# Side-chain edits in a minibinder against endoribonuclease YbeY

A histidine on an exposed β-strand lies at the heart of this site on endoribonuclease YbeY, with a helix on one side and a glycine- and proline-containing loop on the other. An 80-residue minibinder is modelled pairing its first strand with the histidine's strand while its later strands cover the loop. All structures and outcomes here are computational predictions, and none is measured by experiment.

Target sequence: MREAARASLTAVGLADGHLAIALVEEERMRDLNATHRGVDRPTDVLSFPIDGAQPSAGPRELGDVVICPEHTADLEEAVVHGVLHLCGHDHERDDGEMLSLQRRVLRELRA

Starting binder sequence: QEVELIPFGPPEPIVIPLKDKKEYAFVVIPHVLIWLQPDPEDPSKQLVGVKVRYFEDGKHKVRTRTYPEEELPEVIARYQ

Folding the sequences together gives this model.
Amino acid sequence: MREAARASLTAVGLADGHLAIALVEEERMRDLNATHRGVDRPTDVLSFPIDGAQPSAGPRELGDVVICPEHTADLEEAVVHGVLHLCGHDHERDDGEMLSLQRRVLRELRA
Amino acid sequence: QEVELIPFGPPEPIVIPLKDKKEYAFVVIPHVLIWLQPDPEDPSKQLVGVKVRYFEDGKHKVRTRTYPEEELPEVIARYQ
């Protein structure tokens, strides 16, 4: 997880800061998804930015990536995906930029 | 349930004399970021910045504060 997170941060050009990755069981993920997105079912990854991509004083407290391993086929991919979301990327609203960046990060991490 | 806090940037805490450095130095402790920044009222001086991660209303948030430069050792000690 740590290597995938650092590779993602390098790719987006963030120099310093802090983030959290949490692995949760299906029931906890369902609760989080219901509370924060209004969807009463588990999912694979949720991202909760604190500073996120916004300007901030000092080192960046990026936020939280929450992963449900039971719904995740590729943990490294889930980490990269979640970190890019913390940084303000949104593959549902871009022109494929996030998914292209994600694939590049995974390729370099695994080389 | 497992949580991992991941610092990024310098891999270890750095306490650097301010007068000769052109880069930020900072300290990472599991829920606290501590750094040095220029004093906006006197650019020849610096302030200690502190971000503390805390839990409220079911999610993590941060609180940011600044202190006089000379308080850096005490601030570091407070959170270790």

Each round edits the parent, meaning the best binder so far, and is compared with it. Edits carry forward only when a variant becomes the new parent.

## Round 1: P7H

Binder P7, in the first strand, makes a backbone hydrogen bond to target R6. With histidine here, the design ranks far better and becomes the parent.

H7 bonds through its backbone to target R2 and rests against target H18 and P59. Next to it, binder F8 leaves target L14, A15 and D16 for the helix residues R2, A5 and R6. Removing proline's backbone constraint probably lets the strand settle against the helix.

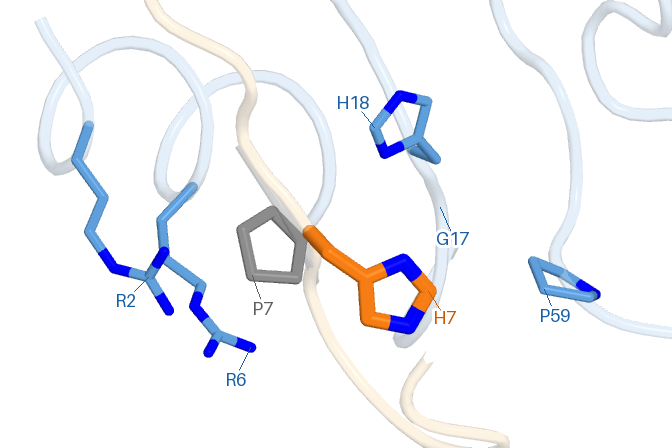
P7H, with the old side chain gray, the new one orange, and target R2, R6, H18 and P59 blue. The close-ups each come from a single predicted structure, whose polar contacts are dashed; the text counts only contacts that most of the models share.

## Round 2: F26R

The binder's loop residue F26 only grazes target H36. Arginine leaves the ranking about the same. It brushes target T35 instead, suggesting that neither side chain contributes much.

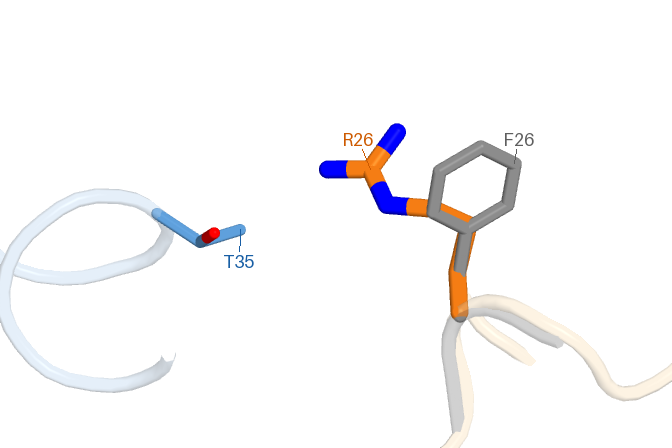
F26R beside target T35.

## Round 3: P11D and I29M

Both edits fall in binder loops, where P11 lies against target G58 and P59 and I29 has no lasting contact. The calculation strongly disfavors the pair.

D11 finds no stable partner, M29 just reaches target H18, and binder L33 loses its packing on target E61. Replacing a rigid, nonpolar ring with a carboxylate may loosen the hold on the target loop, although the methionine could share the blame.

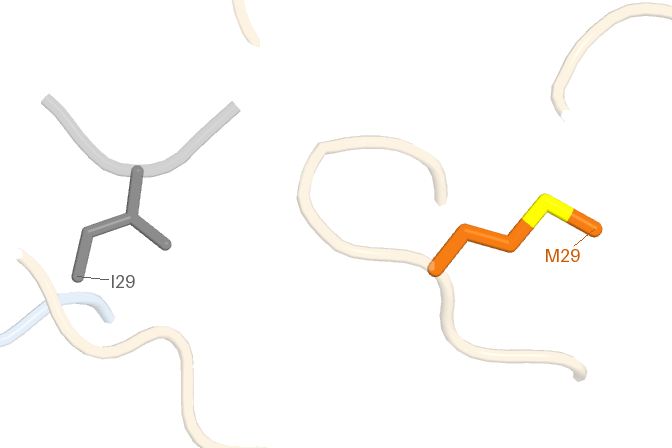
I29M, with the old binder laid onto the new pose and no target residue near enough to draw.

## Round 4: E4R and F8L

In the binder's first strand, E4 touches target M1 and pairs with the backbone of target I21. Binder F8 nestles among target R2, A5, R6 and L9 and pairs with the backbone of G17. The variant ranks far lower.

No reliable pose emerges. Leucine may fill the helix surface poorly, and arginine may be repelled by target R2, but the two effects cannot be separated.

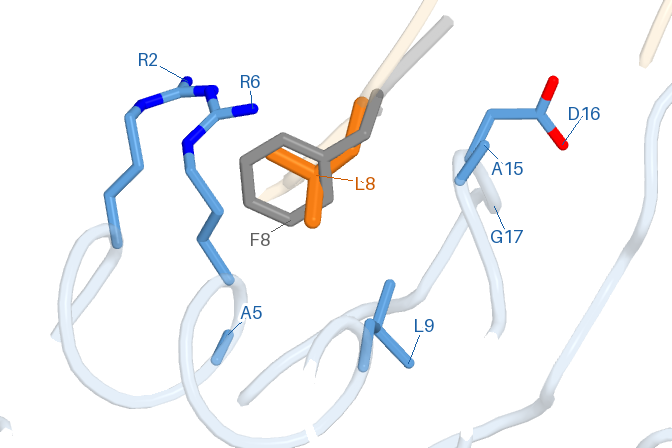
F8L near target R2, A5, R6, L9 and G17.

## Round 5: E2L and L33M

Binder E2 pairs with the backbone of target L23, while binder L33, in the third strand, contacts target H18, P59 and E61. Together the edits rank worse.

L2 keeps the backbone bond and adds packing on target L23, and M33 retains the leucine's partners. The contacts do not explain the decline.

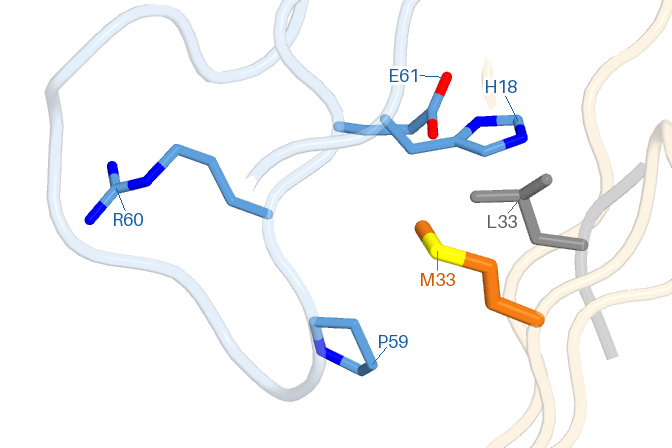
L33M among target H18, P59, R60 and E61.

## Round 6: H60E

H60, in the binder's fifth strand, leans on target I50. The calculation has no real preference between it and glutamate.

E60 brings a negative charge near target D64. Meanwhile binder V27 gains contact with target L32, and binder V28 with target A20 and D64, which may offset the repulsion.

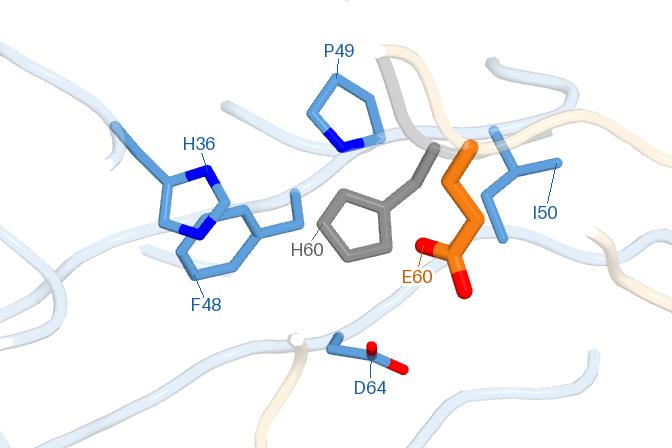
H60E with target H36, F48, I50 and D64.

## Round 7: V3M and P10R

Binder V3, in the first strand, skims target I21 and A22, and the binder's loop residue P10 skims target D16. This combination ranks lower than the parent.

M3 packs against target A22, whereas R10 has no persistent contact. Proline may help shape the loop leaving the first strand, though neither edit is tested alone.

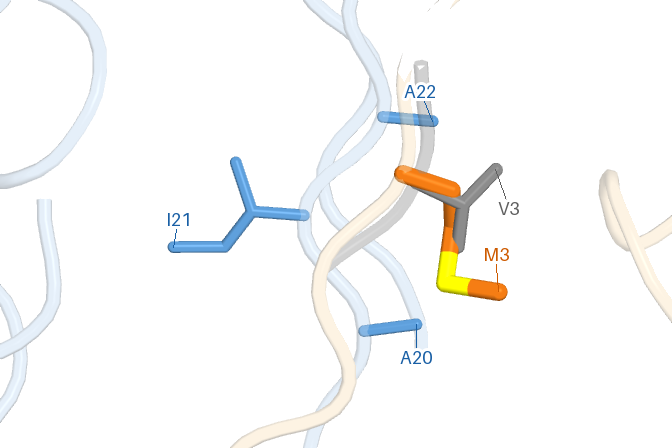
V3M alongside target A20, I21 and A22.

## Round 8: H31V and H60Q

In the binder's third strand, H31 both touches and hydrogen-bonds to target H18, while binder H60 contacts target I50. The result ranks far worse.

The binder can no longer be placed with confidence. Because position 60 tolerates glutamate, suspicion falls on H31V, whose side chain cannot hydrogen-bond, but this remains an inference.

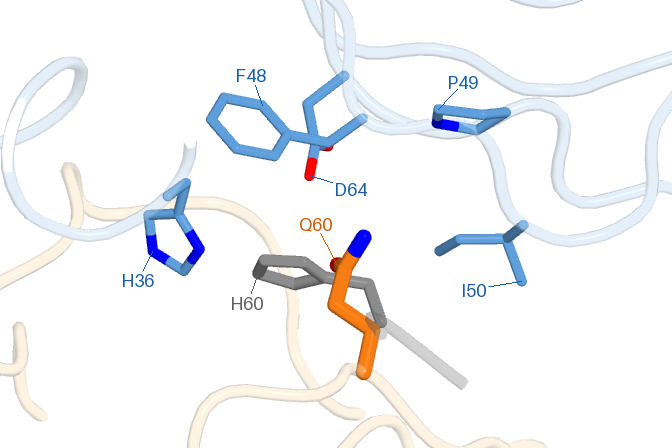
H60Q with target H36, F48, I50 and D64.

## Round 9: F8S

The ring of binder F8 covers R2, A5, R6 and L9 of the target helix. Serine is heavily disfavored by the calculation.

This edit alone is enough to leave the pose uncertain. A small polar side chain presumably cannot replace the broad nonpolar surface that anchors this end of the strand.

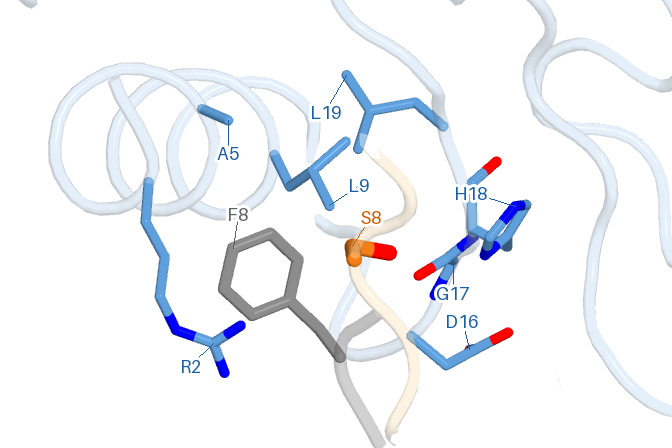
F8S laid onto the parent's pose, with target R2, A5, L9 and G17.

## Round 10: V27L and K51N

The binder's loop residue V27 has no consistent partner. K51, in its fourth strand, forms a salt bridge with target D51 and hydrogen-bonds to target S56 and the backbone of A57 and P59. The variant ranks higher, and both edits pass into the parent.

L27 lightly touches target R28, while N51 packs against target E61 and hydrogen-bonds to it. A short amide may fit beside this loop better than lysine, even at the cost of a salt bridge, but the gain belongs to the pair.

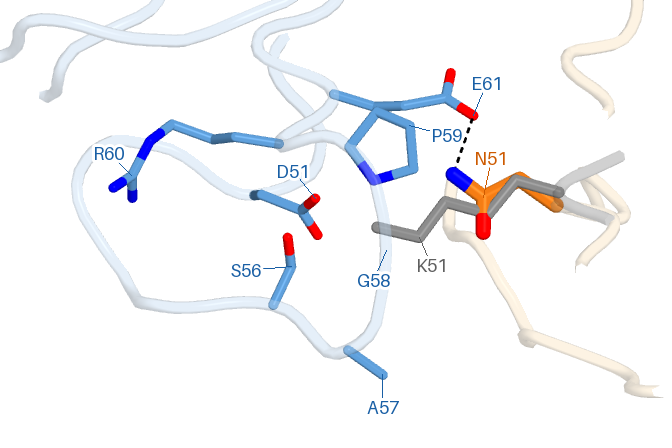
K51N beside target D51, S56, A57, P59 and E61.

## Round 11: F8E

In the new parent, binder F8 still sits on target R2, A5, R6 and L9. With glutamate, the design ranks far lower.

The calculation yields no dependable pose. Although the target's arginines might seem to invite an acid, this patch probably calls for nonpolar packing against their aliphatic stems and the neighboring alanine and leucine.

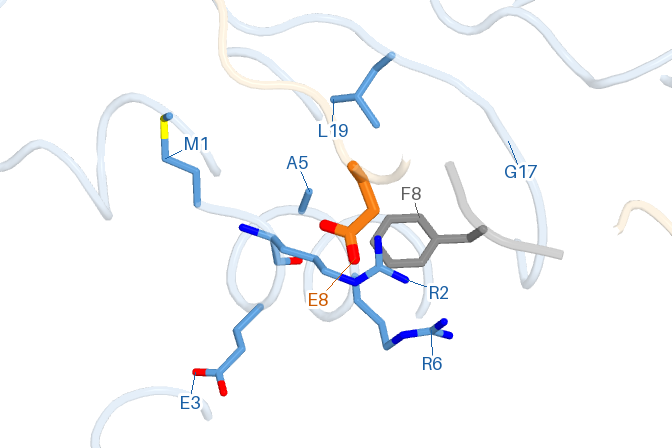
F8E laid onto the parent's pose, with target R2, A5, R6 and L19.

## Round 12: E4F and G9V

Binder E4 contacts target M1 and the backbone of I21, and the binder's loop residue G9 grazes target A15 and D16. These edits rank far worse.

No trustworthy pose is available to interpret. Valine may obstruct a turn that glycine allows, or the acid at position 4 may matter near target R2.

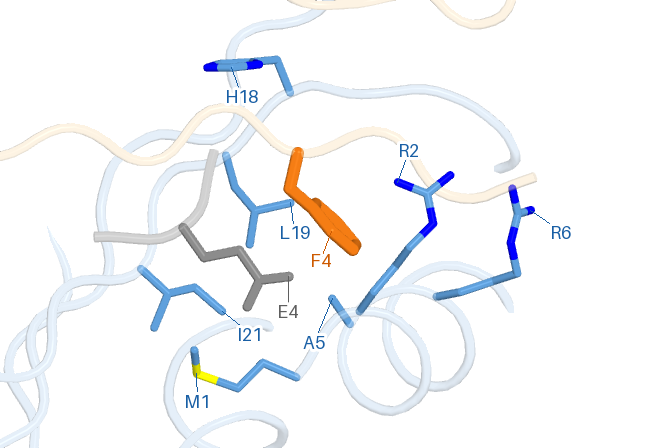
E4F laid onto the parent's pose, with target M1, R2 and I21.

## Round 13: L5Y and T64I

Binder L5, in the first strand, rests on target A20, and binder T64, in the fifth, scarcely reaches target A57. The calculation favors this variant, which becomes the parent.

Y5 spans target H18 and A20, and I64 packs against target A57. Binder I6, I29 and W35 gain contact with target M1, I21 and A57, respectively, while target H18 loses its packing with binder H31 and its bond to the backbone of binder I6. Broader nonpolar coverage is a plausible reason for the joint gain.

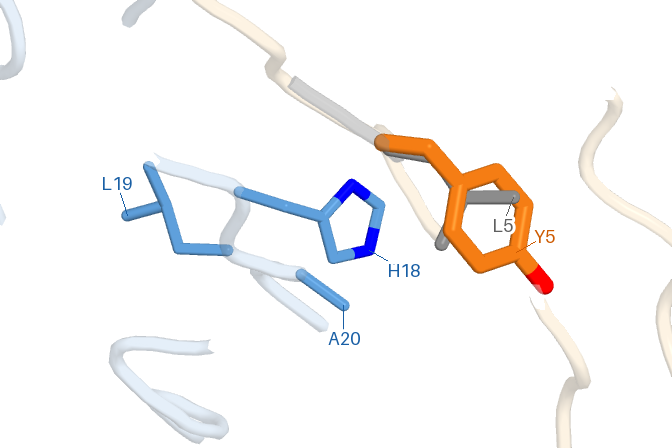
L5Y over target H18, L19 and A20.

## Round 14: L27K and V62I

Binder L27 brushes target R28, and binder V62, in the fifth strand, contacts target I50 and E61. The edited design ranks lower.

K27 holds no steady contact, while I62 extends to target P55. Binder K59 gains a salt bridge with target D51, but binder V28, W35 and H60 lose contacts with target R28, A57 and I50, respectively. Lysine may be unwelcome near target R28, or the larger isoleucine may displace its neighbors.

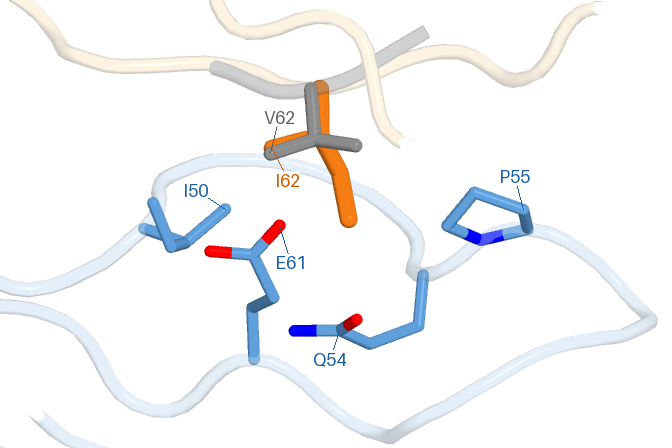
V62I with target I50, Q54, P55 and E61.

## Round 15: H7S and I64S

Binder H7 touches target P59 and bonds through its backbone to target R2, and binder I64 lies on target A57. The double serine variant ranks about level with the parent.

S7 keeps the backbone bond and hydrogen-bonds to target H18, while S64 has no stable contact. This suggests that the gain in round 1 owes more to removing proline than to adding histidine, and that packing at position 64 is dispensable.

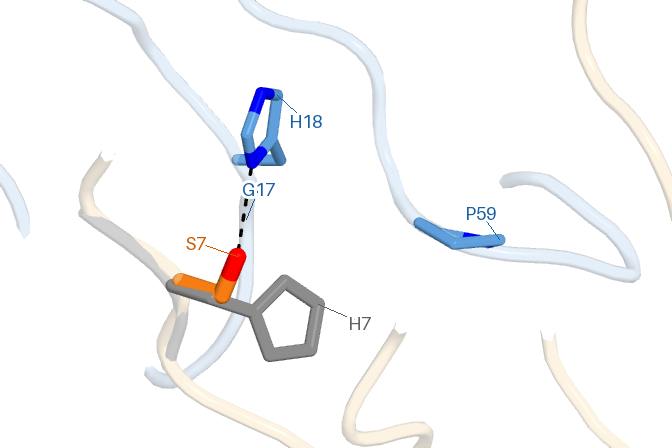
H7S near target G17, H18 and P59.

## Round 16: F8Y and K61I

Binder F8 contacts target R2, A5, R6 and L9, and binder K61, in the fifth strand, skims target I50. The pair is disfavored by the calculation.

I61 remains marginal. Y8 hydrogen-bonds to the backbone of target R2 and still covers R6 and L9, but no longer packs against R2 or A5. Binder H7 also loses its bond to target R2. The hydroxyl probably shifts the ring, although an effect of K61I cannot be excluded.

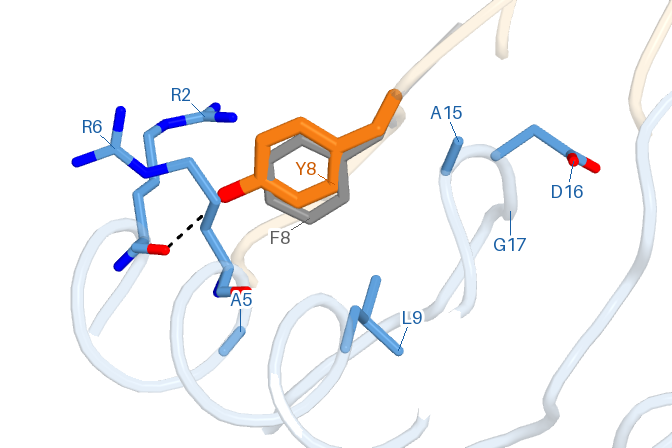
F8Y against target R2, A5, R6 and L9.

## Round 17: E2D and H7S

Binder E2 touches target L23 and pairs with its backbone, while binder H7 contacts target R2 and P59. The ranking is essentially unchanged.

D2 gives up the packing but preserves the backbone bond, and S7 again hydrogen-bonds to target H18. Both positions appear to work mainly through their backbones.

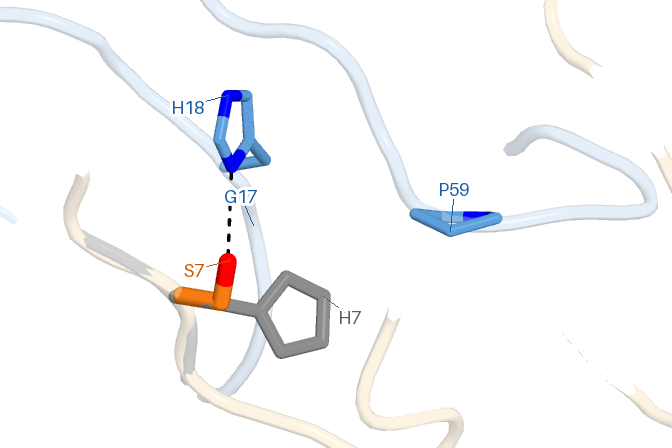
H7S with target G17, H18 and P59.

## Round 18: I6V and L33R

Binder I6, in the first strand, fits among target M1, R2, L19 and I21, and binder L33 bridges target H18, P59 and E61. The variant ranks worse.

V6 gains target A5 but loses M1 and I21. R33 forms a salt bridge with target E61 but gives up P59, and binder H7 and P11 also lose contacts with that loop. The new charge pair seemingly fails to repay the lost packing.

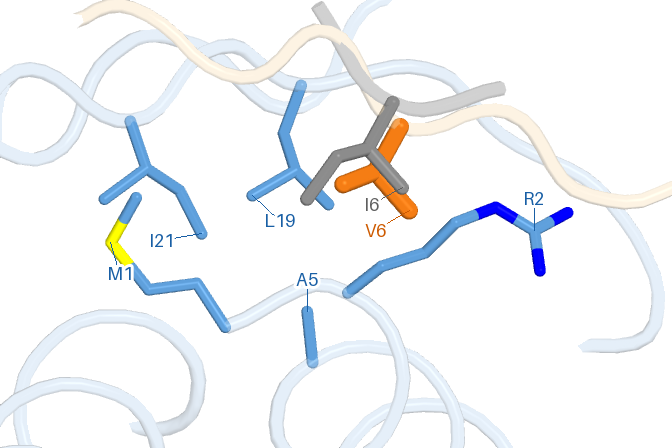
I6V among target M1, R2, A5, L19 and I21.

## Round 19: W35L

W35, in the binder's third strand, lies across target A57, G58 and P59. Leucine ranks far lower.

The variant has no well-defined pose. This part of the target loop offers little side-chain bulk, so a broad, flat indole probably covers it in a way that leucine cannot.

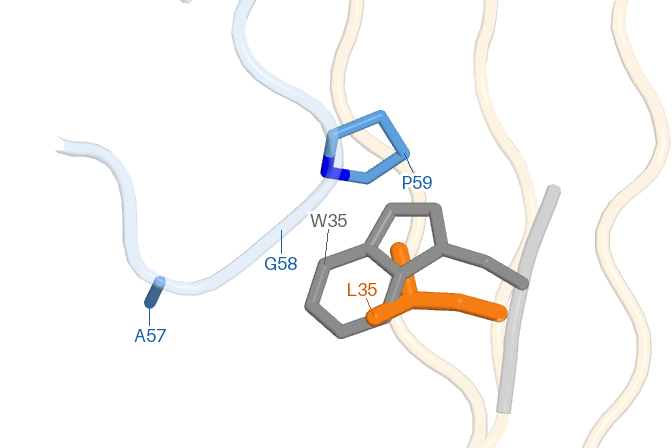
W35L laid onto the parent's pose, with target A57, G58 and P59.

## The final design and what the target asks of a binder

The best design is the variant from round 13, carrying L5Y, P7H, V27L, K51N and T64I. It ranks far better than the start, and its interface is predicted with confidence.

Final binder sequence: QEVEYIHFGPPEPIVIPLKDKKEYAFLVIPHVLIWLQPDPEDPSKQLVGVNVRYFEDGKHKVRIRTYPEEELPEVIARYQ

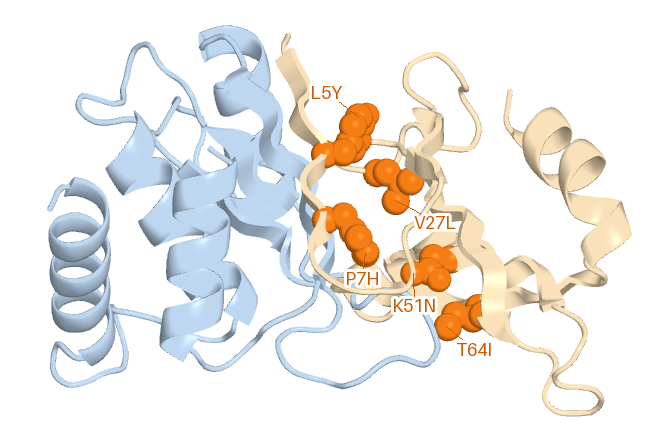
The final complex, with the target pale blue, the binder pale orange and side chains that differ from the start as orange spheres.

The predictions favor a binder strand whose positions 2, 4, 6 and 8 pair with the backbone of target L23, I21, L19 and G17. Two aromatic anchors have the clearest support, both from single edits: binder F8 on the target helix and binder W35 on the target loop from A57 to P59. Binder position 7 accepts histidine or serine, whereas proline is disfavored.

Paired edits give less certain guidance. Around target H18, they favor binder Y5, a hydrogen-bonding H31 and a nonpolar L33. They also support keeping binder E4, I6 and the glycine and prolines at positions 9 to 11, with binder N51 facing target E61.

The calculations argue against small or acidic residues at binder position 8 and against shrinking W35 to leucine. Added salt bridges do not reliably raise the ranking. Overall, the predictions favor an undistorted strand pairing flanked by closely fitting aromatic and nonpolar side chains.